The starting design is a helical minibinder of 68 residues, modelled with its first and third helices lying against the target, a YopX family protein from the Bacillus subtilis group.

Target sequence: MNTAYRVWDGENMHYGDDVNLTLFIRDKVWTLYKDSAGLCPDIVASSQDGKSVLMWGTGLKDKSLYDGDIVKYGTFNYQKGVICYDTHQATFKIVPVLFYLENAGNGGWTGNSIRKTVPLKVIGDVYQNSELLVGVK

Starting binder sequence: QRFFSEPQIEHRKRNAVNIMRRILEALGVPDAEARLERFKRAIEAPGSDLEEALRVFLRELRELERRQ

Computed backbone of the complex, before any changes:
């Protein structure tokens, strides 16, 4: 596995390092399967189910960061941001929460580079912890 | 919005509604659907500014969180 992933199925988060999961991708459609006691695996999520979201890991060494993570970042800092992909520069960025909201989740180009010298801490994600997008916590 | 096509504008509006719905659900507010409907109307109004509507609604959500 050269790229980590996770899938939000509308209710639960599934991380791709679970050995019972298989992510199948074909023709711009993806389906997440999970091993079962039966002959056929269970479908857990799909790009076609109207609710599920596939999120890629950033691939940064020494960091376990995914698209959609909510982070605290900065020197002595307590700023909140969201990890988002910037399609203009083809890389992941830290987008301040206000810019994330103002761009309806599509604000990767407004973000700052993820610098290894700047402290950062994951405090949740936009699907499981969306209350963190509103001020205090 | 002057730099977006009609389909792009509609996509951003749908995303905004989905984000606001998730926040309202996470906060557990009792009138979540009514609040969401007012937000939808605000972003569909003629001459509306999506970013300003988001800022106004976010301010309301912060107030709700503080009272809980």
């Amino acid at each position: 596995m050269n790229t980590a992933y996770r899938v939000w199925d509308g209710e639960n988060m599934h991380y791709g390092d679970d050995v019972n999961l298989t992510l199948f991708i074909r023709d711009k459609v993806w389906t997440l399967y999970k091993d079962s006691a039966g002959l056929c695996p269970d479908i857990v999520a799909s790009s076609q189910d109207g609710k599920s979201v596939l999120m890629w890991g950033t691939g940064l060494k020494d960091k376990s960061l995914y698209d959609g993570d909510i982070v605290k970042y900065g020197t002595f800092n307590y700023q909140k941001g969201v990890i988002c992909y910037d399609t203009h520069q083809a890389t992941f960025k830290i987008v301040p929460v206000l810019f994330y909201l103002e761009n309806a989740g599509n604000g990767g180009w407004t973000g700052n580079s993820i610098r290894k010298t700047v402290p950062l801490k994951v405090i949740g994600d936009v699907y499981q912890n969306s209350e963190l997008l509103v001020g205090v916590k | 919005q002057r730099f977006f096509s009609e389909p792009q504008i509609e996509h951003r509006k749908r995303n905004a509604v989905n984000i606001m719905r998730r926040i309202l659900e996470a906060l557990g507010v009792p009138d979540a659907e009514a609040r969401l409907e007012r937000f939808k109307r605000a972003i569909e109004a003629p001459g509306s500014d999506l970013e300003e509507a988001l800022r106004v609604f976010l301010r309301e959500l912060r107030e709700l969180e503080r009272r809980q």

On binder helix 1, Arg12 hydrogen-bonds to the backbone of target Glu102, Asn15 and Ile19 rest on target Ala104, and Arg22 and Ile23 meet the target between Tyr127 and Val134. Helix 3 covers target Leu101, Glu102 and Val134. All structures here are computer models, and every effect on binding is predicted from them rather than measured.

## Variant 1

Is the variant with R22H, R55N, L58V and E65K predicted to enhance binding?

No, predicted binding falls sharply. In the starting design, binder Arg22 lies on target Tyr127, Arg55 forms a salt bridge with target Glu102, and Leu58 and Glu65 touch target Leu101 and Val134, respectively. The variant cannot be placed reliably, so its contacts are unknown. Losing a charge pair while shortening a hydrophobic side chain may contribute.

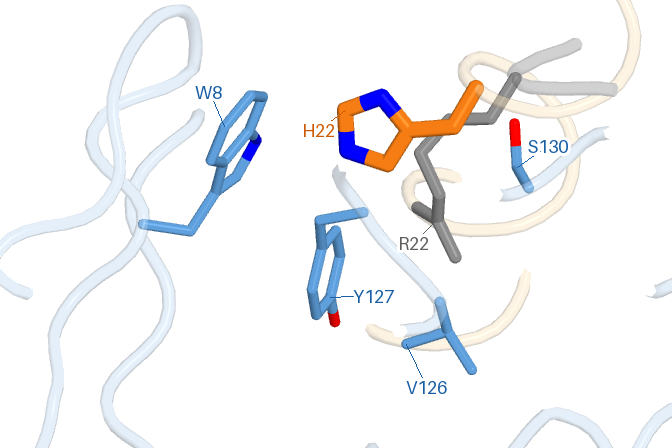
R22H near target Tyr127 and Ser130, with the old side chain gray, the new one orange and target residues blue. In every panel, a dashed line is a polar contact in that particular model; the discussion ignores those that don't recur across predictions.

## Variant 2

Do M20Y and L54F do anything to predicted binding at all?

Yes, they weaken it. Binder Met20 only grazes target Leu101, while Leu54 sits against target Glu102. Two rigid aromatic rings may crowd this area, though there is no dependable model of the new complex to confirm it.

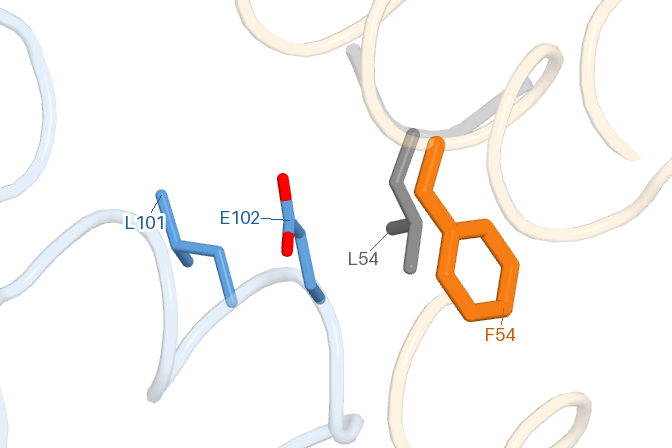
L54F beside target Leu101 and Glu102, with the variant laid onto the earlier pose.

## Variant 3

Weaker or stronger in prediction: the binder with M20F and E51F?

Weaker. Beforehand, binder Met20 brushes target Leu101 and Glu51 rests on target Glu102; afterwards, the placement is uncertain. Removing one of two neighbouring acids might be expected to help, but the added aromatic bulk could outweigh any such benefit.

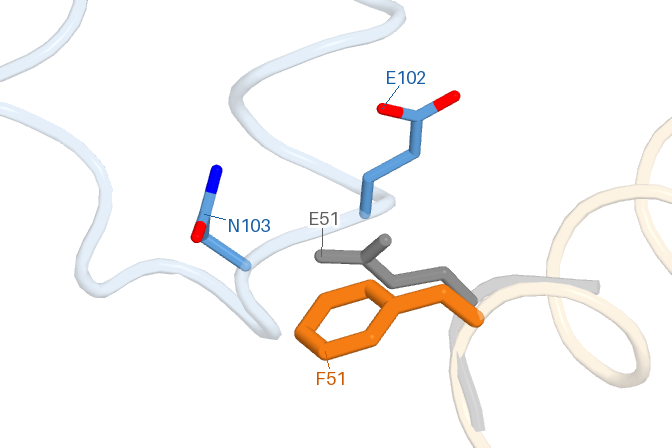
E51F beside target Glu102 and Asn103, with the variant laid onto the earlier pose.

## Variant 4

Are A26P and E65D predicted to compromise recognition of the target?

Yes, predicted recognition is compromised. Binder Ala26 lightly touches target Ser130 and Glu131, and Glu65 leans on target Val134. No clear binding mode emerges for the variant. Proline lacks a backbone hydrogen-bond donor and may disturb helix 1, while aspartate has less reach than glutamate.

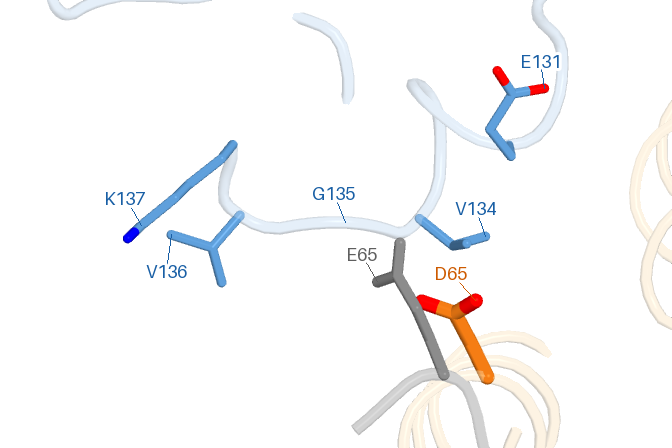
E65D near target Val134, Val136 and Lys137.

## Variant 5

Is the variant with R12N and R22L predicted to bind better than, worse than or the same as the best design so far?

Much worse, and the starting design stays. Binder Arg12 reaches the backbone of target Glu102, while Arg22 lies along target Tyr127 and has a backbone hydrogen bond with target Ser130. Shorter, neutral side chains may not span these distances, although the new contacts are unresolved.

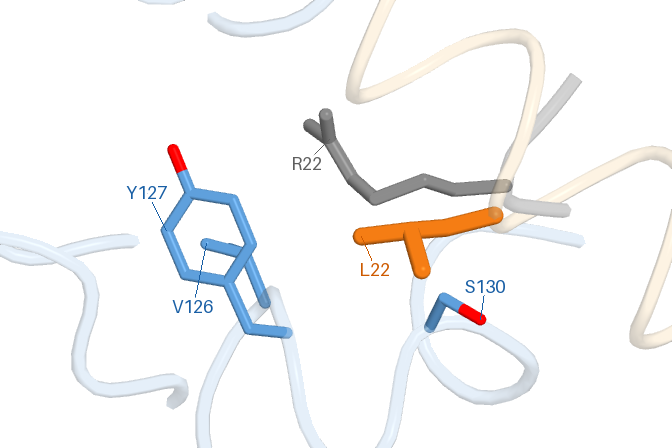
R22L near target Val126, Tyr127 and Ser130.

## Variant 6

Would I23V and L54T leave the binder binding any differently from the best design so far?

Yes, it is predicted to bind more strongly, and both substitutions are carried forward. Where binder Ile23 presses on target Ser130, Leu133 and Val134, Val23 only skims target Leu101 and Val134. Position 54 trades target Glu102 for Ala104.

The binder shifts, giving Arg12 a backbone hydrogen bond with target Asn106 and Asn15 a bond to the backbone of target Gly105. Asn15 leaves target Ala104, and the Arg55 salt bridge is lost. The smaller side chains may let the helices settle differently, but neither can be credited alone.

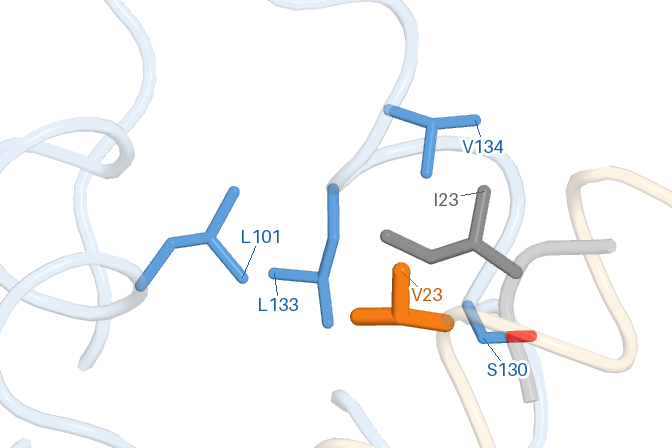
I23V among target Leu101, Ser130, Leu133 and Val134.

## Variant 7

Does the variant with A16L and I19W enhance predicted binding?

No, it greatly reduces it. Binder Ala16 just reaches target Ala104 and Asn106, and Ile19 nestles among target Tyr100, Ala104, Val126 and Tyr127. Enlarging both probably overfills this space, and the variant finds no convincing fit.

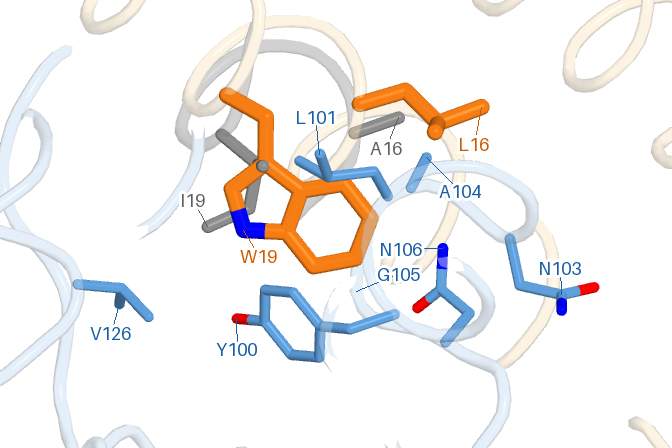
I19W and A16L near target Tyr100, Ala104 and Asn106, with the variant laid onto the earlier pose.

## Variant 8

Do P7A, L50V, E51A and A53V do anything to predicted binding?

Yes, they strengthen it, and all four are kept. Binder Glu51 only grazes target Glu102 and Asn103, whereas Ala51 sits against that glutamate. Position 50 moves its faint contact from target Asn106 to Glu102, and positions 7 and 53 have no lasting contact before or after.

The binder shifts again, losing the hydrogen bonds gained in variant 6 but bringing Asn15, Val23 and Ala26 onto target Ala104, Leu133 and Glu131, respectively. Less repulsion between acids is a plausible reason for the gain, though E51A is not tested alone.

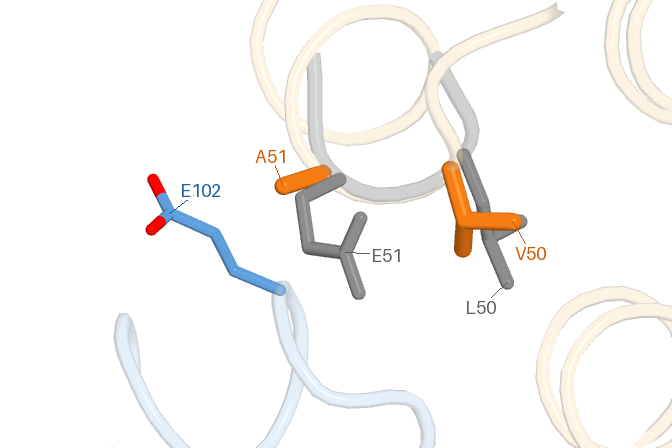
E51A and L50V beside target Glu102, with the old binder laid onto the new pose.

## Variant 9

Weaker or stronger: the binder with N15V and A26Y?

Far weaker, by prediction. Binder Asn15 rests on target Ala104, and Ala26 fits against target Ser130 and Glu131. Tyrosine may be too large to replace that methyl group, and valine removes a polar amide. Where the variant would sit is unclear.

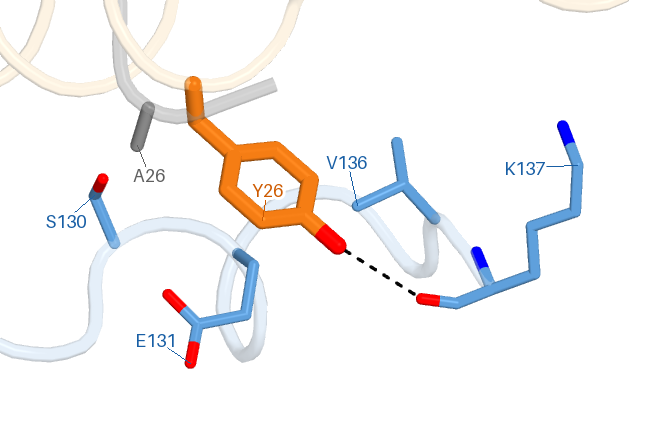
A26Y near target Ser130, Glu131 and Val136.

## Variant 10

Do R2H, R12Q, R22N and A51K compromise recognition of the target?

Yes, predicted recognition suffers badly, with no trustworthy pose. Binder Arg2, in a loop, contacts target His88, while Arg12 and Arg22 lie on target Asn103 and Tyr127. All three become shorter. Lysine at 51 could in principle pair with target Glu102, but may not fit where alanine does.

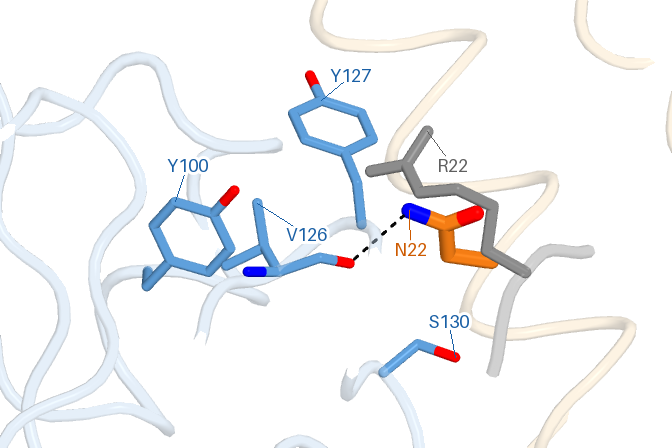
R22N near target Tyr100, Val126, Tyr127 and Ser130.

## Variant 11

Is predicted binding better, worse or the same with A26D and E65A?

Much worse. Binder Ala26 touches target Ser130 and Glu131, so aspartate would put one negative charge beside another. Glu65, now lying on target Val136, also loses most of its side chain. Either could matter, and the variant's placement is too uncertain to say which.

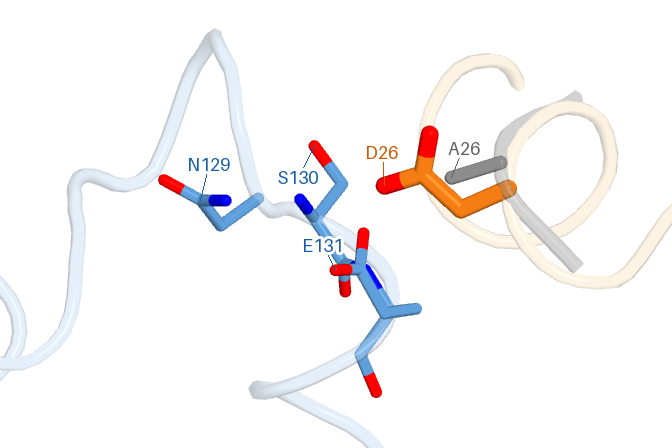
A26D beside target Ser130 and Glu131, with the variant laid onto the earlier pose.

## Variant 12

Would the binder with I19M and V23E hold the target any differently?

Yes, it is expected to bind far more weakly. Binder Ile19 contacts target Tyr100 and Ala104, and Val23 contacts target Leu133 and Val134. The new contacts cannot be assigned, but a charge against these hydrophobic residues is probably costly, and flexible methionine may fit less snugly than isoleucine.

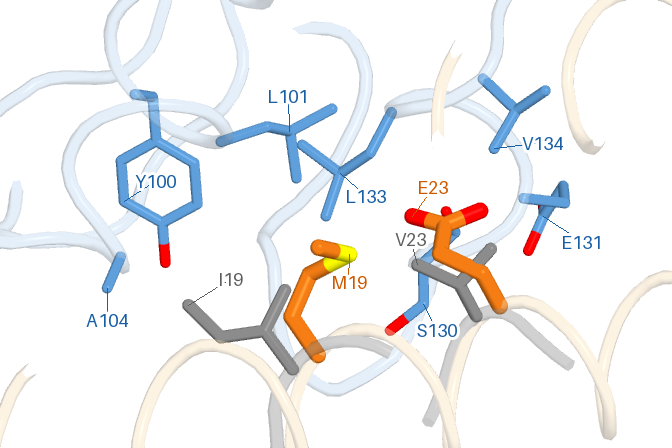
I19M and V23E near target Tyr100, Ala104, Leu133 and Val134, with the variant laid onto the earlier pose.

## Variant 13

Does the variant with R62E and E65L enhance predicted binding?

Yes, it does, and both substitutions join the best design so far. Binder position 62 brushes target Val134 as either arginine or glutamate. Glu65 rests on target Val136, whereas Leu65 only skims target Val134. Leucine may suit this nonpolar edge, but such light contacts do not explain the gain.

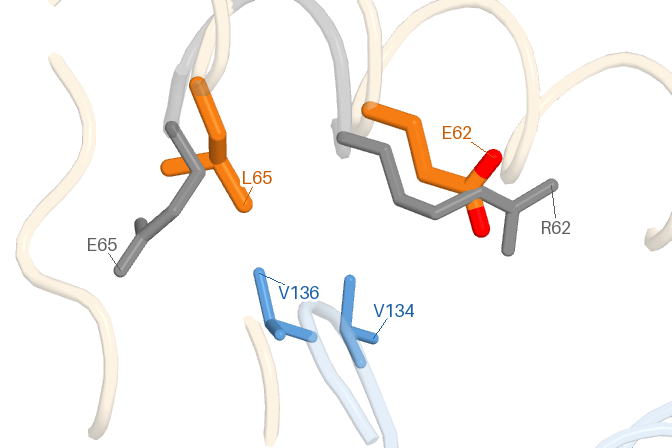
R62E and E65L beside target Val134 and Val136.

## Variant 14

Do I19V and E62L have any effect on predicted binding?

Yes, they weaken it greatly, leaving the pose undetermined. Binder Ile19 lies against target Tyr100 and Ala104, and valine, one carbon smaller, may leave a gap. Glu62 hardly reaches target Val134, but losing its charge could also contribute.

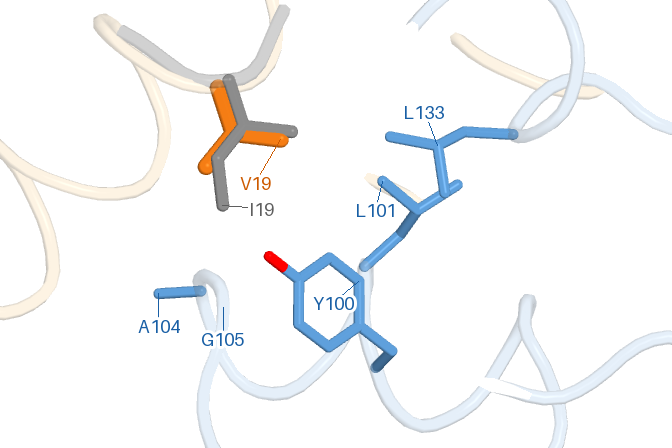
I19V among target Tyr100, Leu101 and Ala104.

## Variant 15

Weaker or stronger in prediction: the binder with V23P and L65Q?

Far weaker. Binder Pro23 keeps valine's contacts with target Ser130 and Leu133 and adds target Val134, while position 65 moves its light touch from target Val134 to Gly135. Nearby, however, binder Ala26 leaves target Ser130 and Leu27 leaves target Glu131. This suggests that proline distorts the next helical turn, though the polar glutamine may share responsibility.

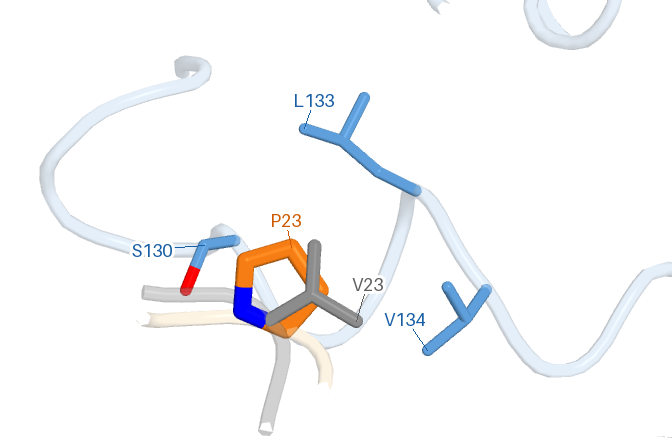
V23P against target Ser130, Leu133 and Val134.

## Variant 16

Do R12L, I19A, A26Y and R55K compromise recognition of the target?

Yes, predicted recognition is severely compromised, and no reliable complex results. Binder Arg12 has only glancing contacts, but Ile19 covers target Tyr100 and Ala104, and Ala26 abuts target Ser130 and Glu131. The variant may hollow out the first site and crowd the second. Binder Arg55 is again paired with target Glu102, and lysine keeps the charge but changes the geometry.

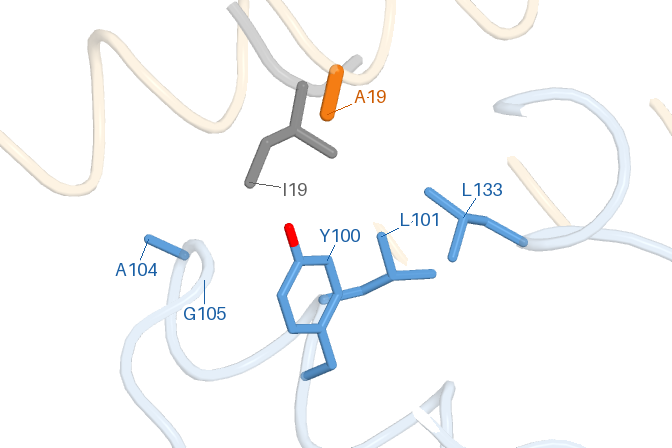
I19A near target Tyr100 and Ala104, with the variant laid onto the earlier pose.

## Variant 17

Is the variant with A26K and L58D better than, worse than or the same as the best design so far?

Much worse in predicted binding. Binder Leu58 meets target Leu101, a hydrophobic pairing that aspartate would probably spoil. Lysine in place of Ala26 might attract target Glu131, but needs much more room. Without a settled pose, both ideas remain inferences.

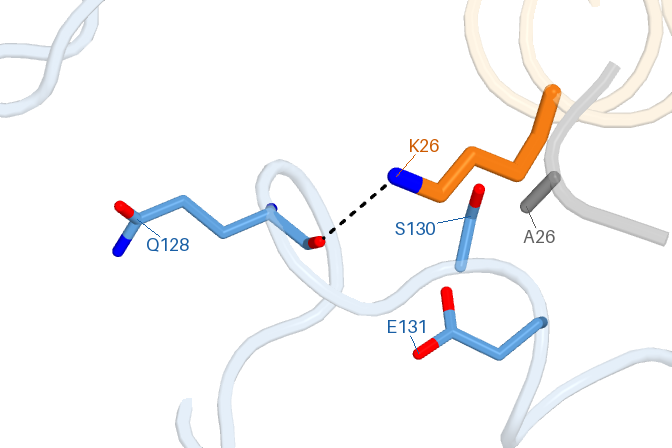
A26K near target Gln128, Ser130 and Glu131.

## Variant 18

Would R2S and R12W leave the binder binding any differently?

Yes, it is predicted to bind far more weakly. Binder Ser2 loses arginine's contact with target His88. Trp12 lies on target Asn106 and Trp109, which Arg12 only brushes. The binder shifts, so that Asn15 hydrogen-bonds to target Gly105 and Asn106, and Asn18 meets the target's Val53. Meanwhile Asn15 and Ile19 leave target Ala104, and Val23 leaves target Ser130. The new contacts apparently fail to repay the lost packing.

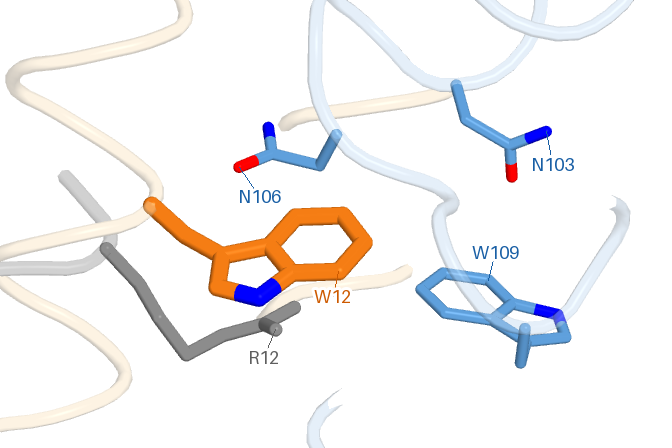
R12W near target Asn103, Asn106 and Trp109, with the old binder laid onto the new pose.

## The resulting design

The best design overall is variant 13, which carries P7A, I23V, L50V, E51A, A53V, L54T, R62E and E65L. It is predicted to bind far better than the starting design, and its interface is modelled with confidence.

Final binder sequence: QRFFSEAQIEHRKRNAVNIMRRVLEALGVPDAEARLERFKRAIEAPGSDVAEVTRVFLRELEELLRRQ

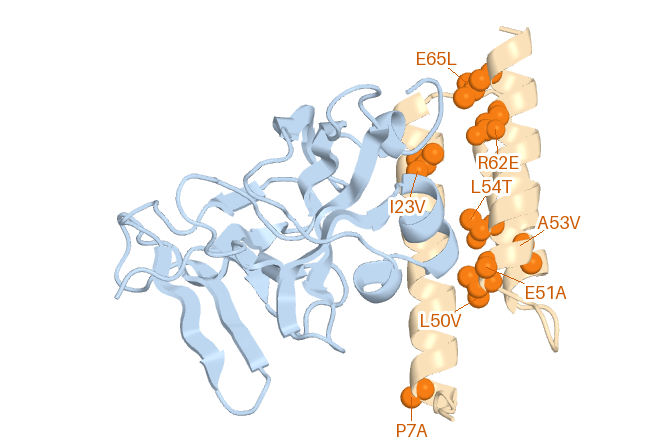
The whole final complex, with the target pale blue, the binder pale orange and side chains that differ from the start as orange spheres.

The predictions favor a binder built around medium-sized hydrophobic side chains: Ile19 on target Tyr100 and Ala104, Val23 on target Ser130 and Leu133, Leu58 on target Leu101, and Leu27 and Leu61 on target Val134. Small, uncharged residues suit the close approaches, with Ala26 against target Ser130 and Glu131, and Ala51 and Thr54 against target Glu102. Around these, the binder keeps Asn15 on target Ala104 and arginines at 2, 22 and 55, which reach target His88, Tyr127 and Glu102, respectively.

Because every variant combines substitutions, preferences at single positions are inferred. With that caution, the predictions favor keeping binder Ile19 and Arg12, and avoiding proline in helix 1, acids at 23, 26 and 58, and bulky replacements at 16, 20, 26, 51 and 54.